Designing a minibinder against a DUF2147 protein

The target is a DUF2147 domain-containing protein from the Sinorhizobium/Ensifer group, and the sequence used may be one domain of it.

Target sequence: MKIVIRRMMMATAVMLLTTGAAHADPIEGDFRTPKTGATAKVAACGASFCMTYTSGAFNGKQFAAFASTGNGKYSGKLIDFTNGGKEYTGKAEIAGSDIKVSGCVMGGLVCKDEIFKRL

Starting binder, 70 residues: PEKLTEEEFARLYDTDPERAAAILQEYKEIVRRNGGPYANTPDARRYRRYKAAIFAKMFGFGKSSDDDDQ

Predicted structure:
Amino acid sequence: MKIVIRRMMMATAVMLLTTGAAHADPIEGDFRTPKTGATAKVAACGASFCMTYTSGAFNGKQFAAFASTGNGKYSGKLIDFTNGGKEYTGKAEIAGSDIKVSGCVMGGLVCKDEIFKRL
Amino acid sequence: PEKLTEEEFARLYDTDPERAAAILQEYKEIVRRNGGPYANTPDARRYRRYKAAIFAKMFGFGKSSDDDDQ
């Protein structure tokens, strides 16, 4: 008479394989800002995505924090360090491998755009 | 609505940006009712000139924008 022993070994490997590095948001990466040529890093910072210069006069300074609003769009705050730290309402949009970053004033009545080229 | 020159509007933005925004929002609504922001009307032209004056004051981290009414 054979003993029927069911051994259920449930590995947690599925969770480990599917959730880590493969879920980087499309906005994340290293970019060149075209106005000054300074580089910037975009990375998750809590529930937001923070943008920090990685070269140029403001190296190490965080200049933006954005939250996803869906459909490859983001909104938040931008800081212009060359103009006394003036704050803009920020928007961003995925543009292929690049991102379009906008600074707006007066509640979005006037906006200016920049394409950050992915490095 | 208040009829400032382009220069007066730009100065108002520097000293009282909330009032400048209120004026521009008022013109936005007027032009929405009267052929849109690109109509060949005095109010639409003033609306566009006010936006361009503010755009020129912004630090240029962008070169092209769909919101640019110049």

The site consists of strands and a loop. Target residues V105, M106, L109, V110 and C111 form a hydrophobic stretch, accompanied by Y88 and by charged residues including K86, E93, K100, K112 and D113. The binder meets it with three helices and a C-terminal tail.

The structures and the effect of each change are inferred from computer predictions, not measured. Every variant is made from the baseline, the best design up to that point.

Variant 1. The binder changes are F to P at position 55 and F to L at position 61. F55, in helix 3, lies against target C111 and K112 and makes a backbone hydrogen bond with K112, while F61, in the tail, touches target E114. Predicted binding is greatly reduced, and no reliable bound arrangement emerges. Proline may disrupt the helix while removing an aromatic contact, but the two changes cannot be separated.

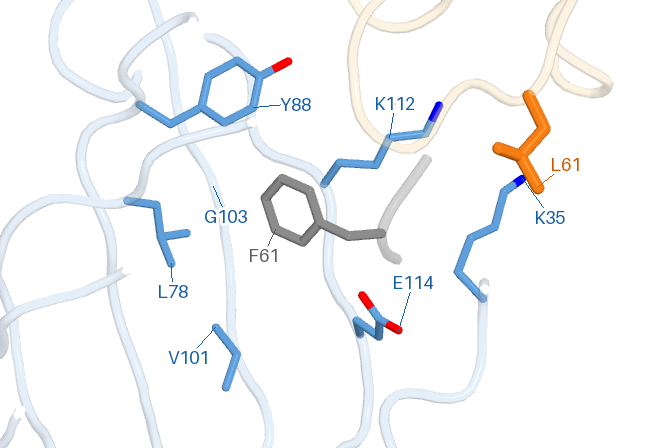
F to L at position 61, overlaid on the baseline pose near target Y88, V101, K112 and E114, with the old side chain gray, the new one orange and target residues blue. Only one of the repeated predictions is pictured each time, with dashes for its possible hydrogen bonds; the description keeps to bonds found in a majority of the models.

Variant 2. I changes to M at position 54, where the helix 3 isoleucine rests on target M106 and V110. The calculation disfavors this variant. Methionine reaches the same partners, though binder F61 leaves target E114. The stiffer, branched isoleucine may fit this surface better.

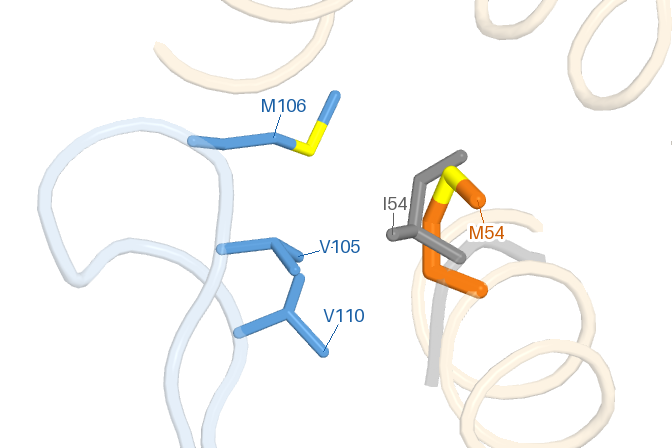
I to M at position 54, beside target V105, M106 and V110.

Variant 3. Q to R at position 25 is paired with F to P at position 59. Binder Q25 touches target L109, and F59 makes a backbone hydrogen bond with target Y88. Predicted binding is essentially unchanged, so the baseline stays. R25 still meets L109, while P59 touches target N83 and forms a backbone hydrogen bond with target K35. The tail gains contacts as binder M58 loses some, perhaps an even trade.

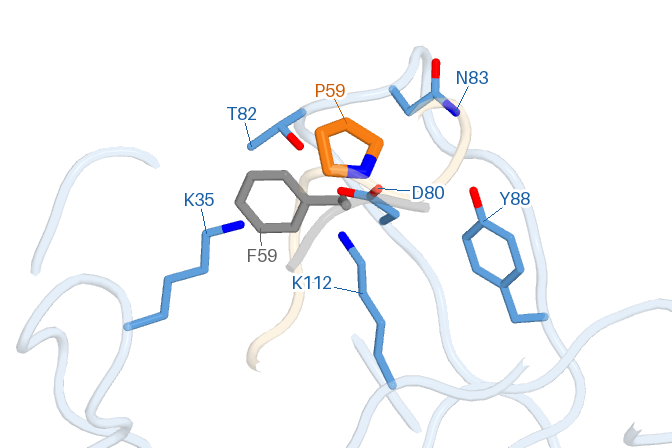
F to P at position 59, with target K35, N83, Y88 and K112.

Variant 4. The change is K to F at position 51, whose lysine lies against target V110. The calculation shows no clear preference, and lysine is retained. The new ring also meets V110, as binder F55 now does, while binder F61 loses target E114. Extra hydrophobic surface here seems to add little.

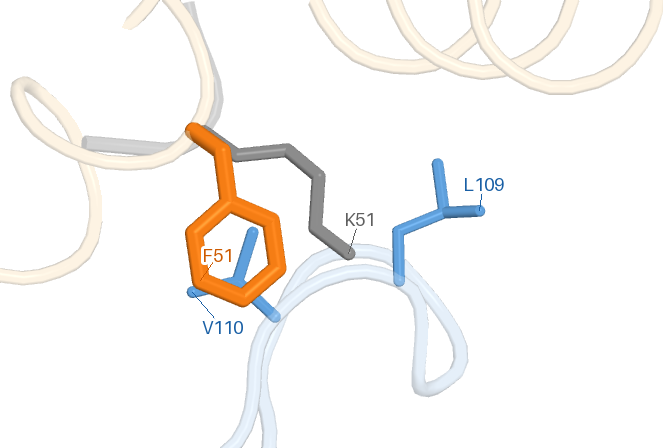
K to F at position 51, next to target L109 and V110.

Variant 5. This variant combines Y to H at position 13 with L to F at position 24. Binder Y13 hydrogen-bonds to target K86 and touches V105 and M106, while binder L24 sits against target M106 and L109. The result is expected to be a weaker binder. H13 keeps only M106, whereas F24 holds its partners and adds target V110. The lost tyrosine contacts could be responsible, as could crowding by the larger ring at 24.

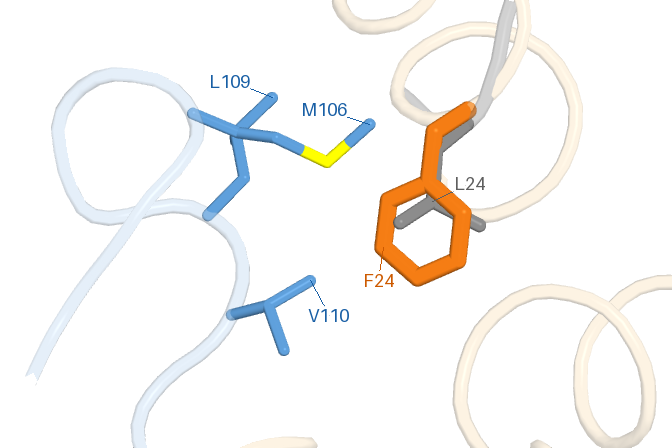
L to F at position 24, with the old binder overlaid on the new pose near target M106, L109 and V110.

Variant 6. M changes to E at position 58. The helix 3 methionine contacts target V105, V110, C111 and K112, with a backbone hydrogen bond to K112. Predicted binding is greatly improved, and this becomes the baseline. E58 keeps V105 and forms a salt bridge with target K86. The binder shifts, bringing its F55 onto target V110 and its F59 onto target C111, while F61 leaves target E114. Pairing opposite charges, together with this repositioning, probably outweighs the lost methionine packing.

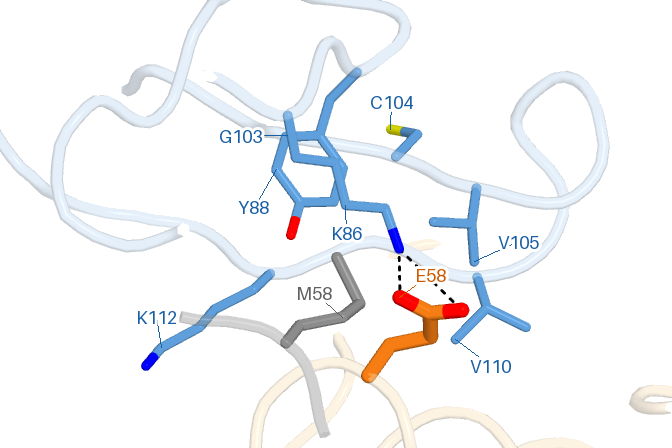
M to E at position 58, with target K86, Y88, V105, V110 and K112.

Variant 7. The changes are F to Y at position 55 and S to P at position 64. Binder F55 now covers target V110, C111 and K112, and S64, in the tail, only grazes C111. The pair is predicted to stabilize the complex, and both changes join E58 in the baseline. Each new residue keeps the old partners. Elsewhere, binder S65 settles against C111, binder K51 loses its packing with V110, and binder D67 forms a salt bridge with target K100 while approaching the like-charged E93. Proline may steady the tail, though the tyrosine could equally contribute.

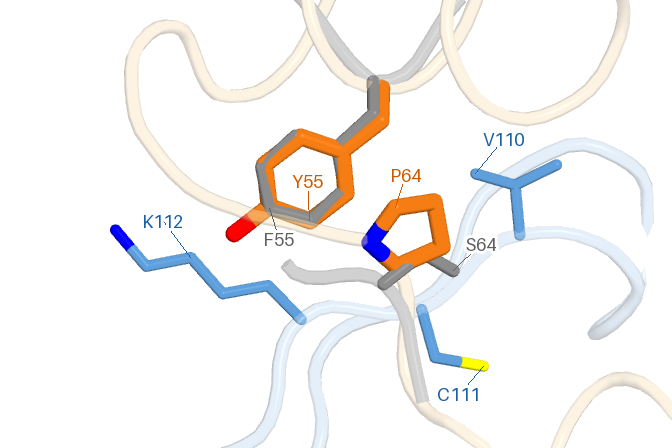
F to Y at position 55 and S to P at position 64, beside target V110, C111 and K112.

Variant 8. F changes to D at position 59, where the ring now contacts target Y88, G103, C111 and K112. The calculation strongly disfavors it. Aspartate only brushes K112, and the binder moves. Although E58 gains hydrogen bonds, Y55 loses target C111 and binder D68 loses target L109. A small, charged side chain probably cannot fill the largely nonpolar space that the ring occupies.

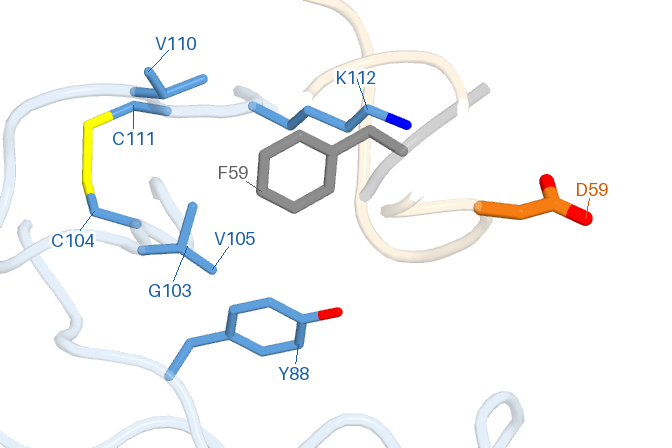
F to D at position 59, among target Y88, G103, C111 and K112.

Variant 9. A to P at position 21 comes with K to D at position 51. Binder A21, in helix 2, rests on target M106, and K51 lightly touches target L109 and V110. This is expected to be a much weaker binder. Those local contacts persist, but the pose changes and binder S65 loses its hold on target C111 and D113. Proline may distort helix 2, or the charge reversal may disturb helix 3, and neither is tested alone.

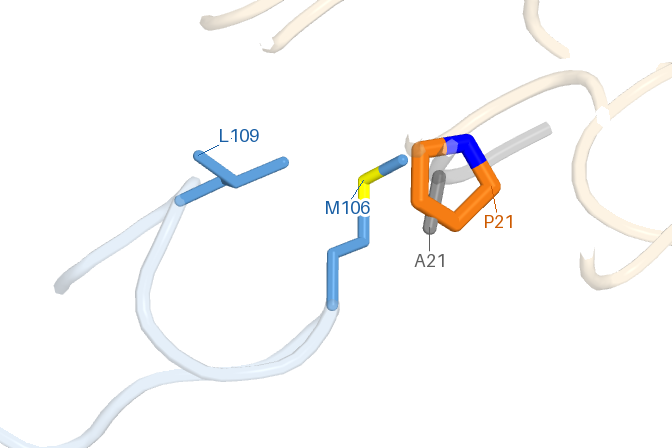
A to P at position 21, near target M106 and L109.

Variant 10. The change is D to S at position 68. This tail aspartate lies along target L109, V110 and C111 and hydrogen-bonds to the C111 backbone. Predicted binding is about the same, and the baseline keeps D68. Serine touches L109 and bonds to its backbone instead, while binder K51 regains V110. One backbone hydrogen bond apparently substitutes for another.

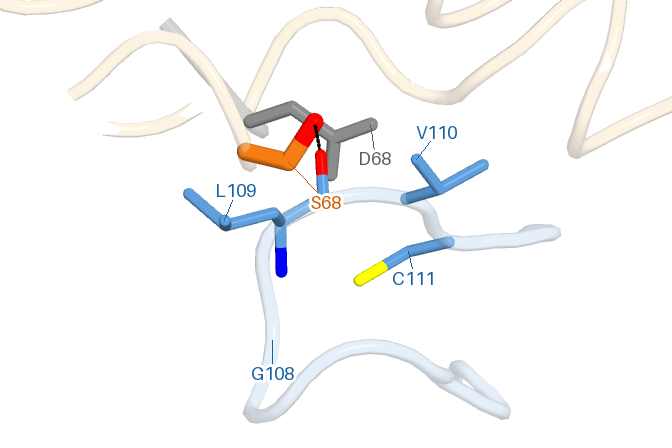
D to S at position 68, alongside target G108, L109, V110 and C111.

Variant 11. A to E at position 56 is combined with F to P at position 59. Binder A56 has no consistent target contact, while F59 meets target Y88, G103, C111 and K112. The pair is predicted to destabilize the complex severely. E56 has no steady partner either, P59 only skims target N83 and K112, and binder Y55 loses C111. New hydrogen bonds from Y55 and E58 do not appear to compensate. Proline at 59 is tolerated in variant 3, whose baseline lacks this ring packing, so its cost plausibly depends on the pose. An effect of E56 cannot be excluded.

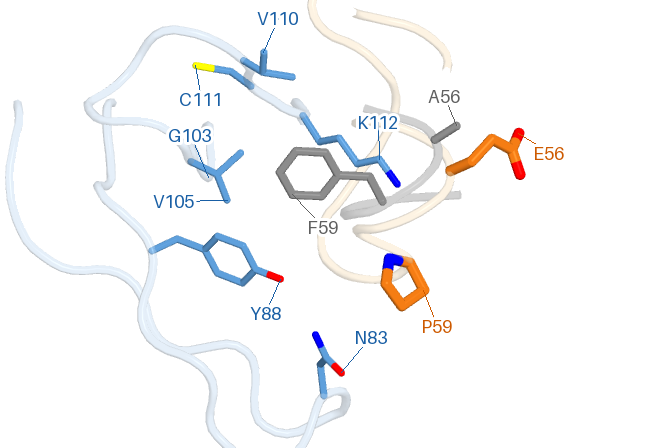
F to P at position 59 and A to E at position 56, with target N83, Y88, C111 and K112.

Variant 12. The changes are A to F at position 20 and Y to A at position 55. Binder A20 just reaches target M106, whereas Y55 covers target V110, C111 and K112. Predicted binding is sharply reduced, and the binder cannot be placed with confidence. As in variant 1, the ring at 55 is gone, which suggests that it anchors the interface. Both variants carry a second change, however, and added bulk at 20 may also matter.

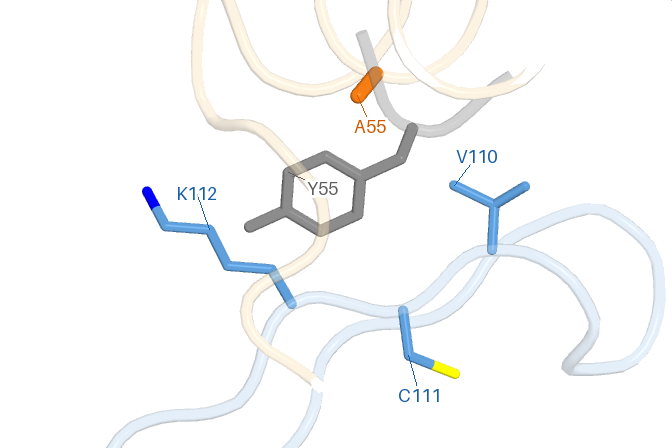
Y to A at position 55, with target V110, C111 and K112.

Variant 13. This variant has A to L at position 21 and D to L at position 67. Binder A21 touches target M106, and D67 pairs with target K100 close to the acidic E93 and D113. The combination is heavily disfavored by the calculation. The leucines still touch M106 and K100, but the salt bridge is gone. Binder Q25 and I54 lose target L109 and M106 respectively, while other residues gain packing. Crowding at 21 or the lost charge pair may outweigh any relief from repulsion.

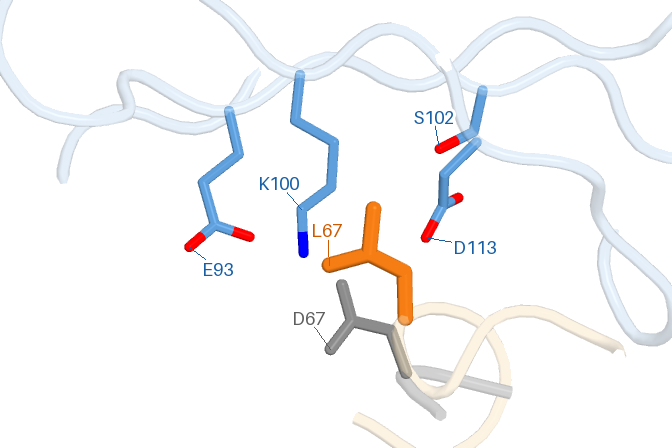
D to L at position 67, near target E93, K100 and D113.

Variant 14. F to Y at position 9 accompanies K to R at position 28. Binder F9, in helix 1, lies against target M106, and K28 grazes target L109. Predicted binding is effectively unchanged, and neither change is kept. Y9 meets M106 more lightly, and R28 remains at the edge of L109. Both are conservative changes at what seems to be the rim of the interface.

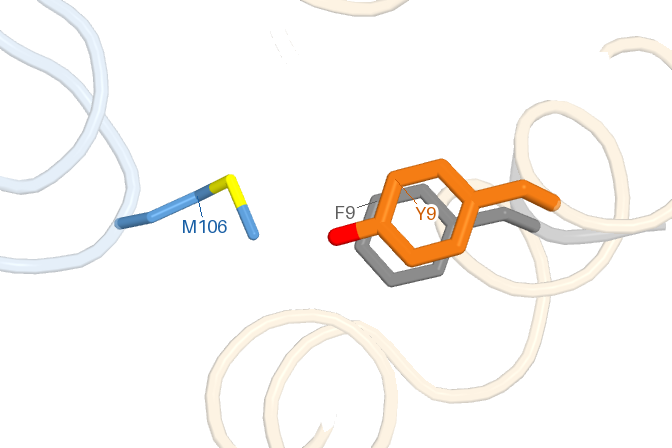
F to Y at position 9, beside target M106.

Variant 15. The changes are K to A at position 28 and K to P at position 51. Both binder lysines brush target L109, and K51 also skims V110. A far weaker binder is expected. A28 makes no lasting contact, and P51 scarcely reaches V110. The pose shifts, and binder S65 loses target C111 and D113, as in variant 9. Since phenylalanine is tolerated at 51 in variant 4, helix distortion by proline is a likelier cause than a need for lysine there, although A28 may contribute.

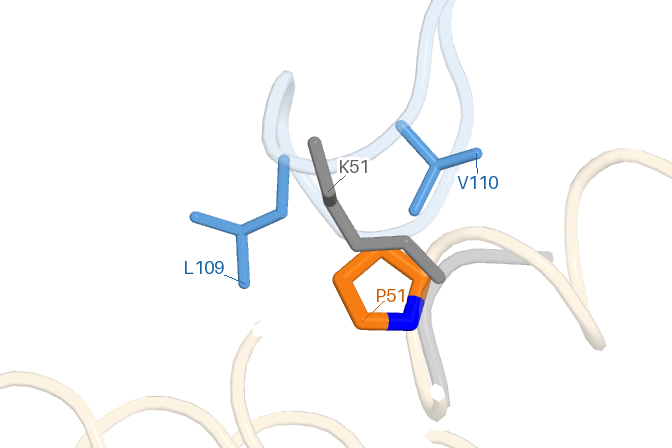
K to P at position 51, near target L109 and V110.

Variant 16. L changes to I at position 24, where the helix 2 leucine spans target M106 and L109. Predicted binding is greatly reduced. Isoleucine keeps only M106, and binder D68 loses target V110 and its hydrogen bond to C111, although binder K28, K51 and F59 gain packing. The two side chains are the same size, so shape probably matters: isoleucine branches nearer the backbone and may be unable to bridge both partners.

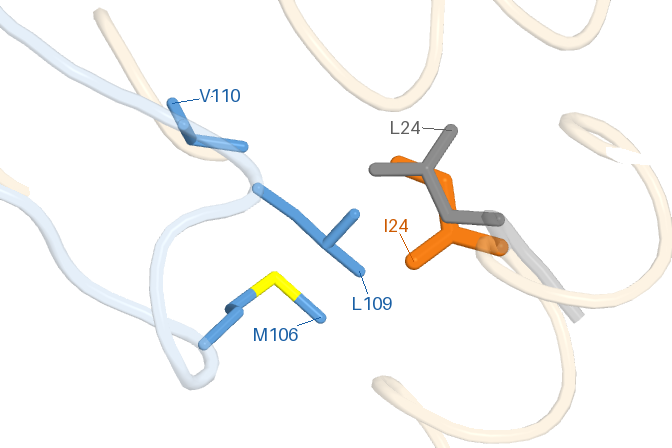
L to I at position 24, with target M106, L109 and V110.

The best design is variant 7, which carries M to E at position 58, F to Y at position 55 and S to P at position 64. Its predicted binding is greatly improved over the starting design, and its interface is modelled with confidence.

Final binder: PEKLTEEEFARLYDTDPERAAAILQEYKEIVRRNGGPYANTPDARRYRRYKAAIYAKEFGFGKPSDDDDQ

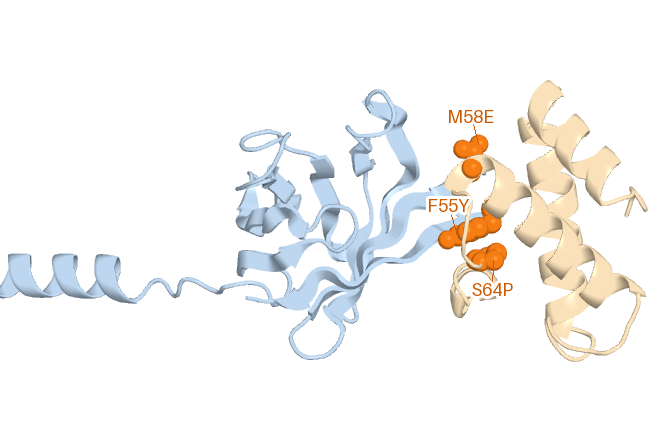
The whole final complex, with the target pale blue, the binder pale orange and side chains that differ from the start as orange spheres.

The predictions favor a binder that fits closely around the target's hydrophobic stretch and pairs charges at its edges. Binder F9, Y13, A21, L24 and I54 surround target M106, with leucine preferred over isoleucine at 24 and isoleucine over methionine at 54. On helix 3, the clearest preferences are glutamate at 58, facing target K86, and phenylalanine at 59, against target Y88 and C111. An aromatic ring at 55 and a small residue at 21 also appear favored, though only paired changes support this. In the favored tail, P64 precedes S65, which hydrogen-bonds to target C111 and D113, and an acidic D67, which pairs with target K100. Position 68 accepts serine as well as aspartate.

The predictions argue against removing a well-packed ring and, less certainly, against proline at helical positions 21, 51 and 55 or aspartate at 51. They also caution against treating similar hydrophobic side chains as interchangeable at positions 24 and 54.